The target was a DUF3263 domain-containing protein from an unclassified Rathayibacter.

Target sequence: MTAPKNERPPAPTPREMIELEASFPDRSKRLNVDGRLLTHSDVVRERWGLSETRYWERLFHALGYQMQACLDVNPEVTYRLLGVAARRKKSRADRSMAGLA

Starting minibinder sequence: MEKLTFEDLKNPDVRKLFEFLKKLLPDEPEEKVLQYLNQLRGLVKSPSYSEEVAKNMVEFIVLNHGDPEKREKMKKSGEFEEFLKELEKVFKNE

Backbone model:
């Protein structure tokens, strides 16, 4: 932290997010950082100051609009995340259509 | 492996897949449709390929860039499953 104005780190890039997800293949995984065992949420907060909800919003946006960048980093992780993202987006769409009925 | 270009649309098997995606994505420019086809081709050729993964990828593309009503219509008509089978057939043994 060298600037006095805004101490929040820059937003995560698609590369950084895909690499993080590669380190967390499932929710039971913990990352050892200087002897501390950190959850996914802990790491996201420490690196970017984001809640899980805000982080996933950024990740799903990157999958939708920067998919090639995600694939270039790690295709296997990207394909897994597309399954999660598709289910979440489909659920929202189905709820909206049901509300109109 | 080299990316598909618009020259590859001279192949009627590739053209058929491209035209199917174009119907799903009516507001996308043809360059983007070709990009999505290339991404799906990469999936078919990868060790991670499965019909489920391909379905998820196509659904996600359509949910973000296509028409939700067309997605539902295609699932009911069986065209979606037909597209996934053709995708595998064309690119699996390329």
């Amino acid at each position: 932290m060298t600037a006095p104005k805004n101490e929040r780190p820059p937003a995560p890039t698609p590369r950084e997010m895909i690499e993080l997800e590669a380190s967390f293949p499932d929710r039971s995984k913990r990352l050892n950082v200087d002897g501390r065992l950190l959850t996914h949420s802990d790491v996201v907060r420490e690196r970017w100051g984001l809640s899980e909800t805000r982080y996933w919003e950024r990740l799903f946006h990157a999958l939708g609009y920067q998919m090639q960048a995600c694939l270039d980093v790690n295709p296997e992780v990207t394909y897994r995340l597309l399954g999660v993202a598709a289910r979440r987006k489909k659920s929202r769409a189905d709820r909206s259509m049901a509300g109109l009925a | 492996m080299e990316k598909l270009t618009f020259e590859d649309l001279k192949n009627p098997d590739v053209r058929k897949l491209f035209e199917f995606l174009k119907k799903l994505l009516p507001d996308e420019p043809e360059e983007k449709v070709l990009q999505y086809l290339n991404q799906l081709r990469g999936l078919v050729k990868s060790p991670s390929y499965s019909e489920e993964v391909a379905k998820n990828m196509v659904e996600f593309i359509v949910l973000n860039h296509g028409d939700p009503e067309k997605r539902e219509k295609m699932k009911k008509s069986g065209e979606f499953e037909e597209f996934l089978k053709e995708l595998e057939k064309v690119f699996k043994n390329e």

All structures and outcomes described here were computed predictions, and binding was never measured.

The first design carried L17F, in binder helix 2, where the leucine had no stable contact with the target. The edit was computed to be unfavorable, and the starting sequence remained the working design. The phenylalanine made no stable contact either, so the contacts did not explain the result.

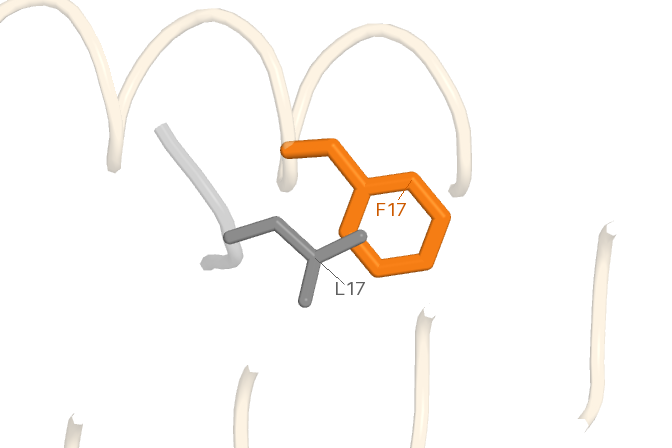
Binder edit L17F is shown with the old side chain in gray and the new in orange, with no target residue (blue in other close-ups) near enough to draw. Only one of the repeated predictions is pictured each time, with dashes for its possible hydrogen bonds; only those that persist from model to model count as bonds in the text.

N64W, in helix 4, replaced an asparagine that hydrogen-bonded to and lay against target K89. The modelled interface improved, and this became the working design. The tryptophan rested on target F60, H61, G64 and Y65, while binder N56 shifted from target G83 to L82. Covering the helix surface left open by the small target G64 with a nonpolar group was probably worth more than the bond to a flexible lysine.

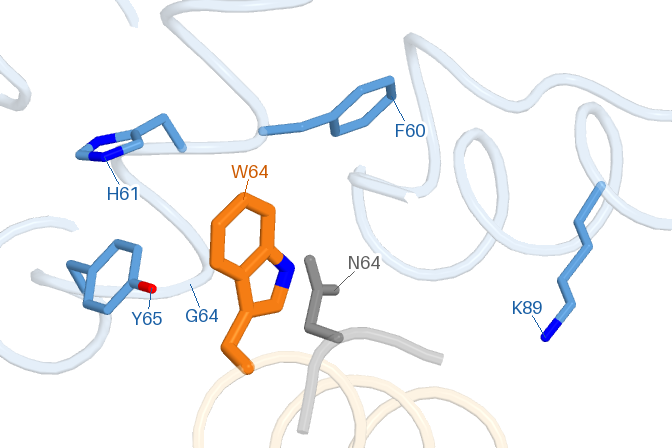
Binder edit N64W is shown with target F60, H61, G64, Y65 and K89.

Q39M, in helix 3, removed a glutamine that touched target M67 and L71 and hydrogen-bonded to Q68. It was predicted to weaken binding and was not kept. Methionine reached the same residues without the hydrogen bond, a loss that its packing may not have repaid in this background.

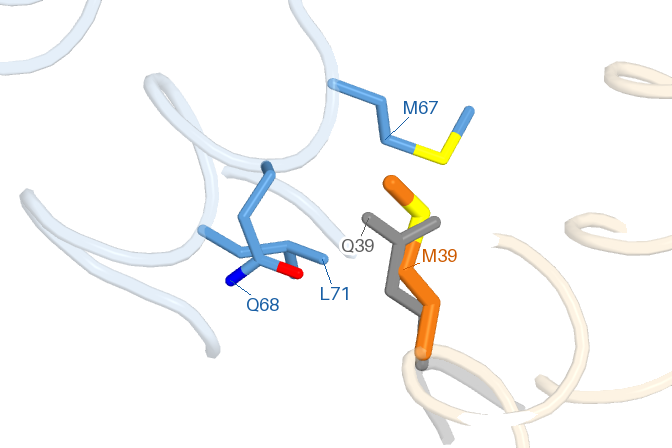
Binder edit Q39M is shown with target M67, Q68 and L71.

L17F was next tried in the presence of W64, with the leucine still lacking a lasting target contact. The modelled interface deteriorated, and the edit was dropped. Binder F17 again found no partner on the target, leaving the cause unclear.

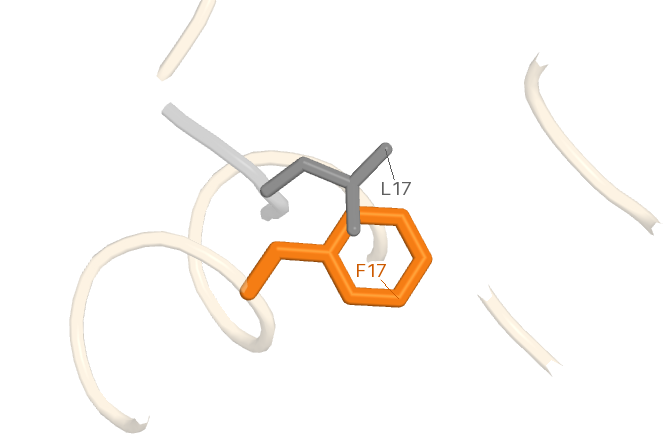
Binder edit L17F appears with no target residue close enough to draw.

K55W replaced a helix 4 lysine that made no consistent target contact. The design was computed to be strongly unfavorable and was discarded. The tryptophan did not engage the target, but binder M57 lost target Y79 and binder N56 gained target A86. The bulky ring may have changed how helix 4 was seated.

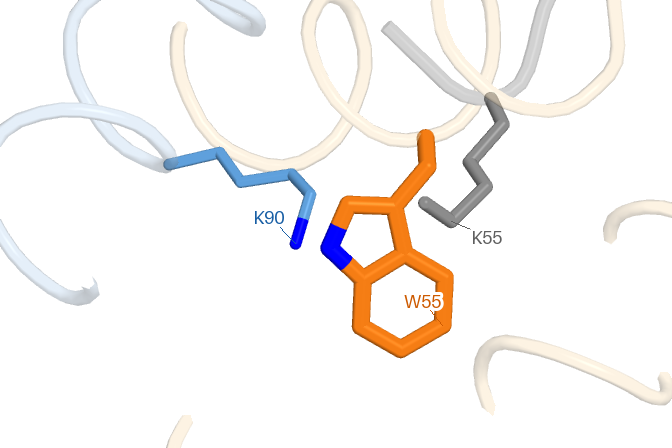
Binder edit K55W is drawn with target K90.

L63W changed a helix 4 leucine that had touched target K89 and K90 at the start but had no stable contact in the working design. The edit was predicted to strengthen binding and was carried forward with N64W. The tryptophan lay against target K89, plausibly because a broad aromatic face suits the long hydrocarbon stem of lysine.

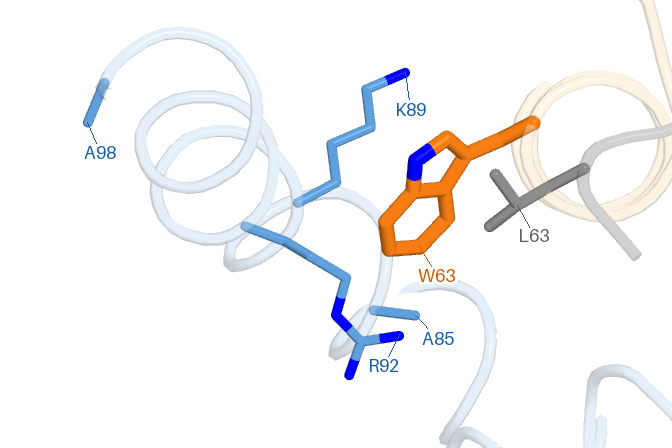
Binder edit L63W is shown with target A85, K89, R92 and A98.

Q39M was then made in this background, where the glutamine still met target M67 and L71 and hydrogen-bonded to Q68. The modelled interface was essentially unchanged in quality, and the working design kept Q39. Methionine touched the same residues, and binder M57 and I61 both gained target M67. This added nonpolar packing may have offset the missing bond.

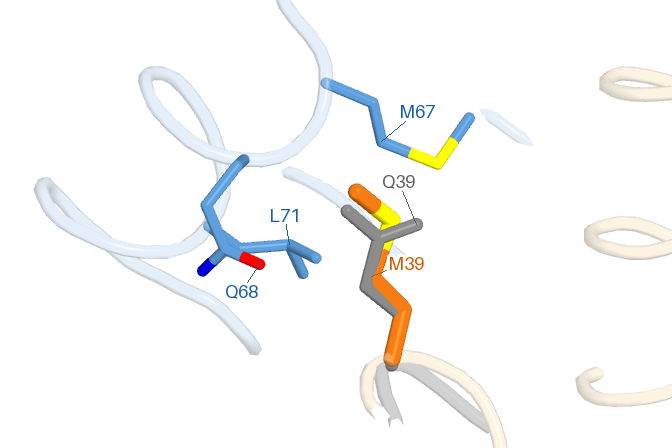
Binder edit Q39M is drawn beside target M67, Q68 and L71.

The next design combined Q35L, L43E and H65F. In helix 3, Q35 grazed target Q68 and L43 leaned on target Y79; in helix 4, H65 hydrogen-bonded to the target G64 backbone and touched target Y65. The modelled interface deteriorated sharply, and the edits were dropped. The binder could not be placed reliably, so no new contacts could be assigned. A charge beside the target Y79 ring and loss of the backbone bond were both plausible causes, but neither was isolated.

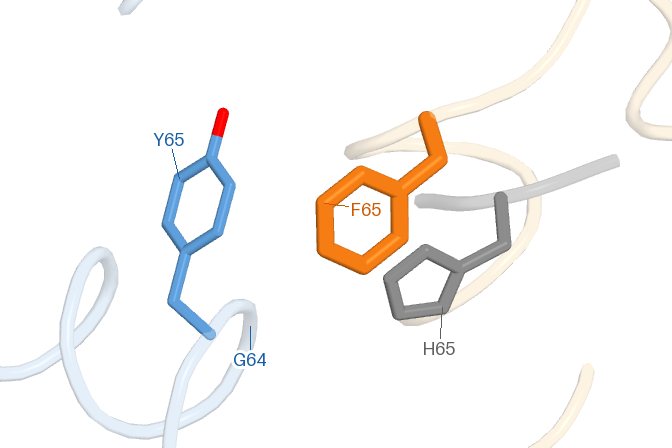
Binder edit H65F is shown with target G64 and Y65.

S46T, S48M and F60Y were made together. In the binder loop, S46 brushed target Y79 and S48 sat against it, while F60 of helix 4 lay among target L63, G64, M67, L82 and A85. The combination was predicted to weaken binding greatly and was not retained. T46 remained marginal, and M48 met target E76 and Y79. Y60 hydrogen-bonded to the backbone of target F60 but left target M67; binder N56 also lost target L82, and W64 lost target F60. Accommodating a hydroxyl in this nonpolar patch may have disturbed the packing, although the loop edits could have contributed.

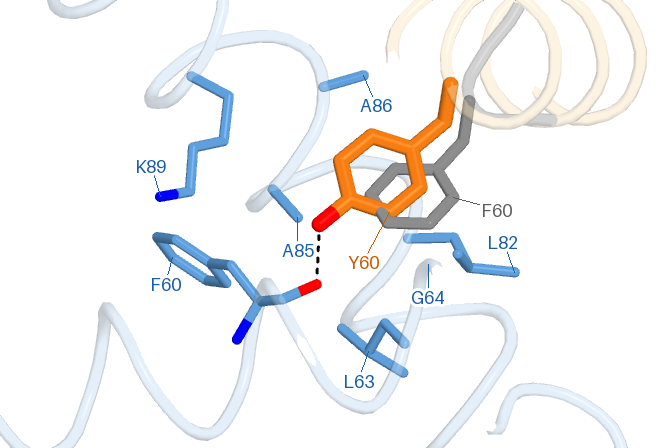
Binder edit F60Y is shown with target F60, L63, G64, L82, A85, A86 and K89.

W64I replaced the tryptophan spanning target F60, H61, G64 and Y65. The edit was computed to be about neutral, and W64 stayed. Isoleucine kept only target G64 and Y65, suggesting that covering these residues mattered more than the longer reach of the ring.

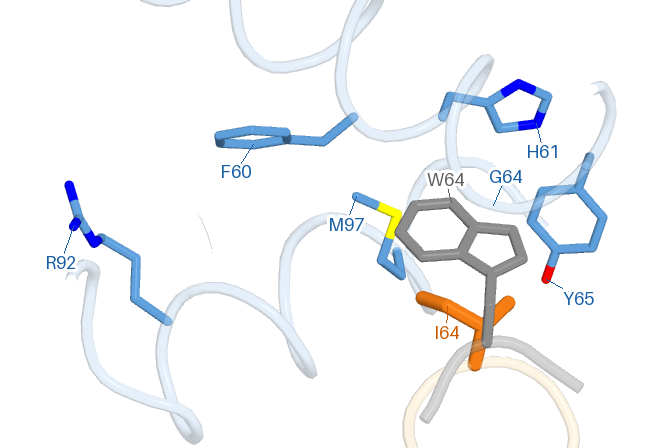
Binder edit W64I appears with target F60, H61, G64, Y65, R92 and M97.

F60S removed the binder ring that contacted target L63, G64, M67, L82 and A85. A large deterioration of the modelled interface followed, and the edit was rejected. Serine only skimmed target M67 and L82, binder N56 lost target L82, and W64 lost target F60. New contacts with target Y79, from S46 and a hydrogen bond by the L43 backbone, did not compensate. A small polar side chain probably left the hydrophobic patch poorly covered.

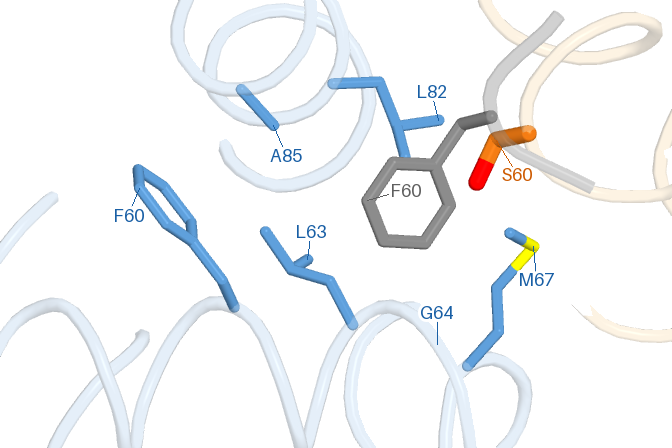
Binder edit F60S is shown with target F60, L63, G64, M67, L82 and A85.

Another design joined Q39S, G42I and S48N. Q39 had its contacts with target M67 and L71 and its bond to Q68, G42 in helix 3 scarcely reached target Y79, and S48 rested on that tyrosine. The set was computed to be highly unfavorable and was discarded. S39 kept a bond to target Q68 but lost M67 and L71, I42 grazed target Q68, and N48 stayed on target Y79. Binder I61 gained target M67. Lost packing at position 39 or added bulk at 42 might have been responsible, but the effects could not be separated.

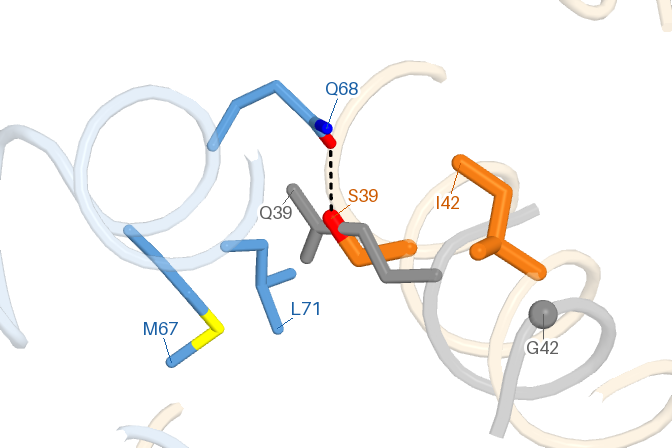
Binder edits Q39S and G42I are shown with target M67, Q68 and L71.

F60V, W63E and W64Y altered helix 4, where F60 covered the patch around target M67 and L82, W63 met target K89, and W64 spanned target F60, H61, G64 and Y65. Predicted binding stayed about the same, and the working design was retained. V60 held target M67 and L82, E63 touched target K89, and Y64 covered target G64 and Y65. Binder M57 and I61 gained target M67, and N56 gained target A86, so neighbors may have made up for the smaller but still nonpolar valine.

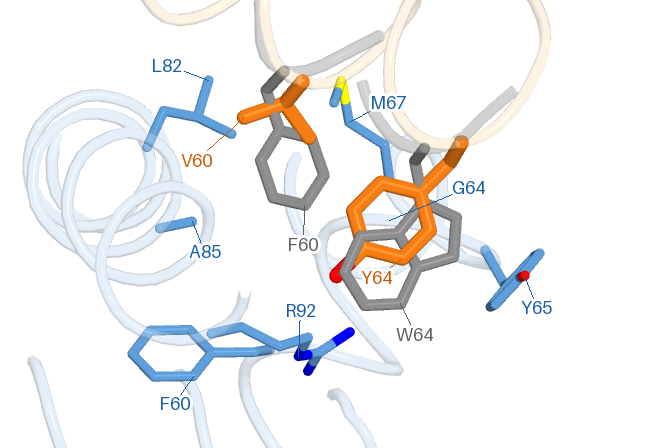
Binder edits F60V and W64Y appear with target F60, G64, Y65, M67, L82, A85 and R92.

Q39M, S48F and F60V were then combined. Beforehand, Q39 touched target M67 and L71 and bonded to Q68, S48 met target Y79, and binder F60 contacted target L63, G64, M67, L82 and A85. The modelled interface improved, and all three edits entered the working design. M39 lay along target M67, Q68 and L71, F48 against target E76 and Y79, and V60 on target M67 and L82. Binder M57 and I61 again gained target M67, and N56 gained target A86. Nonpolar packing around target M67 and a ring beside Y79 probably helped, though no single edit could be credited.

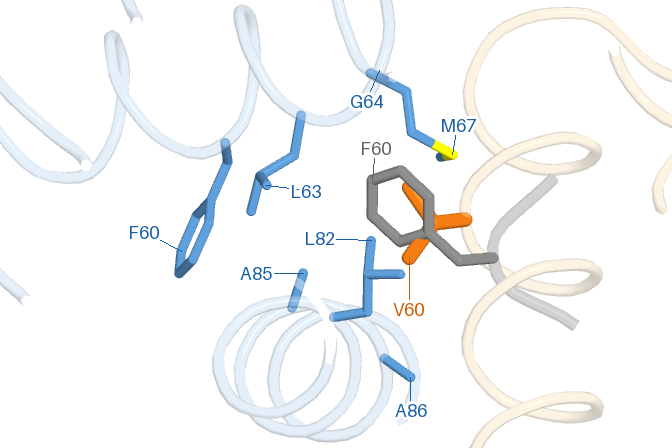
Binder edit F60V is shown with target F60, L63, G64, M67, L82, A85 and A86.

E59F replaced a helix 4 glutamate in faint contact with target A86. The computed effect was negligible, and E59 was kept. Phenylalanine reached target A86, K89 and K90, but extra contact in this charged region apparently offered no net benefit, perhaps because an acidic group near the lysines was given up.

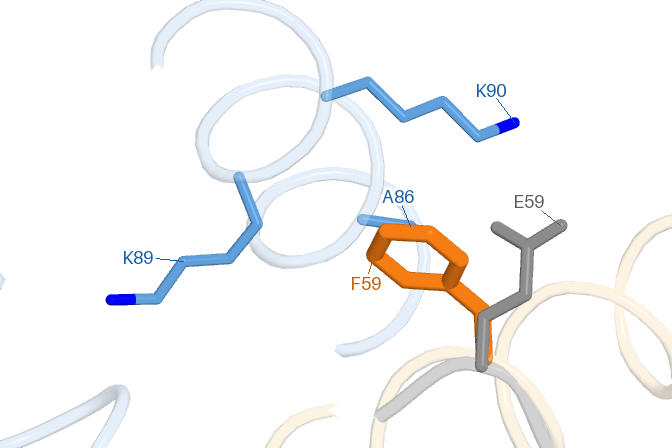
Binder edit E59F is drawn with target A86, K89 and K90.

V60N, I61V and H65K were introduced together in helix 4. V60 had touched target M67 and L82, I61 had touched target M67, and H65 had bonded to the target G64 backbone while resting on Y65. The design was predicted to weaken binding substantially and was set aside. N60 kept the valine's partners and hydrogen-bonded to the target L63 backbone, but V61 and K65 only brushed target M67 and Y65, respectively. The W64 backbone gained a bond to target Y65, and N56 lost target G83. The new polar bonds seemingly could not replace nonpolar packing and the histidine's interactions, although each edit's share was unresolved.

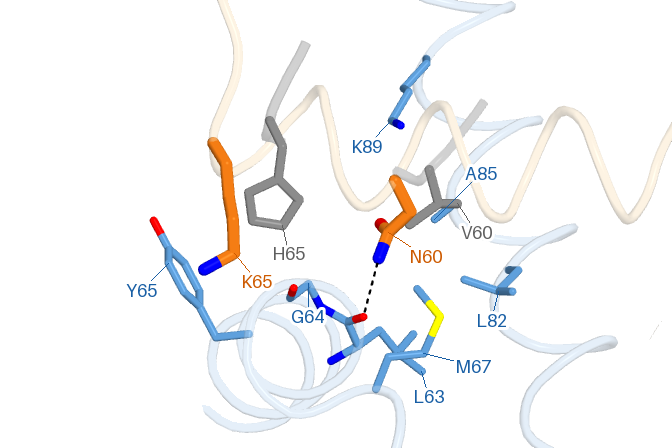
Binder edits V60N and H65K appear with target L63, G64, Y65, M67, L82, A85 and K89.

F48Y added a hydroxyl to the loop ring lying against target E76 and Y79. The modelled interface neither improved nor deteriorated appreciably, and F48 remained. Tyrosine kept the same partners, suggesting that the shared ring supplied the contact.

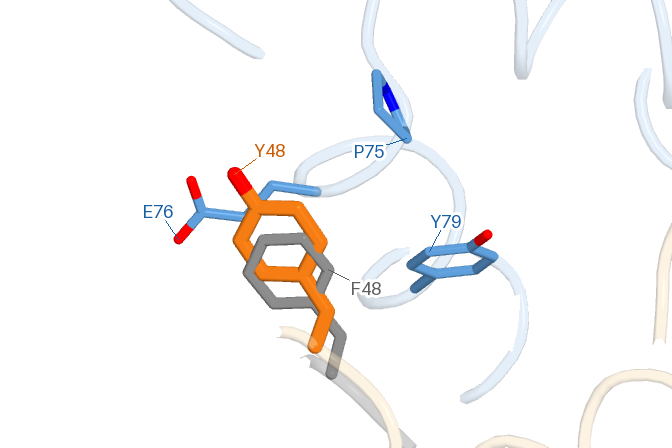
Binder edit F48Y is shown with target P75, E76 and Y79.

The best design carried Q39M, S48F, F60V, L63W and N64W. Its interface was predicted with confidence and computed to be far more favorable than that of the start.

Final sequence: MEKLTFEDLKNPDVRKLFEFLKKLLPDEPEEKVLQYLNMLRGLVKSPFYSEEVAKNMVEVIVWWHGDPEKREKMKKSGEFEEFLKELEKVFKNE

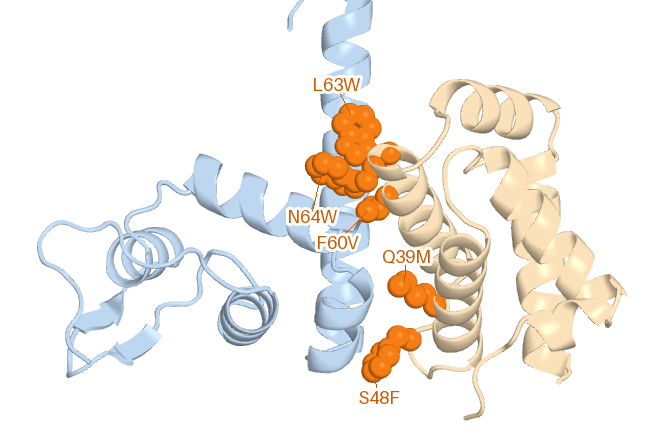
The final complex is shown with the target in pale blue, the binder in pale orange and the side chains that differ from the start as orange spheres.

Overall, the predictions favored nonpolar cover over target M67, L71 and L82, supplied by binder M39, M57, V60 and I61. Position 60 suited a hydrophobic side chain, either phenylalanine or, alongside other edits, valine. Methionine at 39 was part of a gain only in combination. Target Y79 was surrounded by binder L43, V53, M57 and position 48, where phenylalanine and tyrosine served about equally. Further along helix 4, the predictions favored tryptophan over leucine at 63, against target K89, and a hydrophobic or aromatic residue at 64 over target G64 and Y65, with binder H65 keeping its bond to the target backbone.

The predictions disfavored serine at binder position 60, and the aromatic edits L17F and K55W, which gained no target contact of their own. They also disfavored combinations that put a polar group at 60, shortened 39 to serine, charged 43 or replaced H65, although those edits were not tested singly. Additional contacts or hydrogen bonds were not in themselves enough to strengthen predicted binding.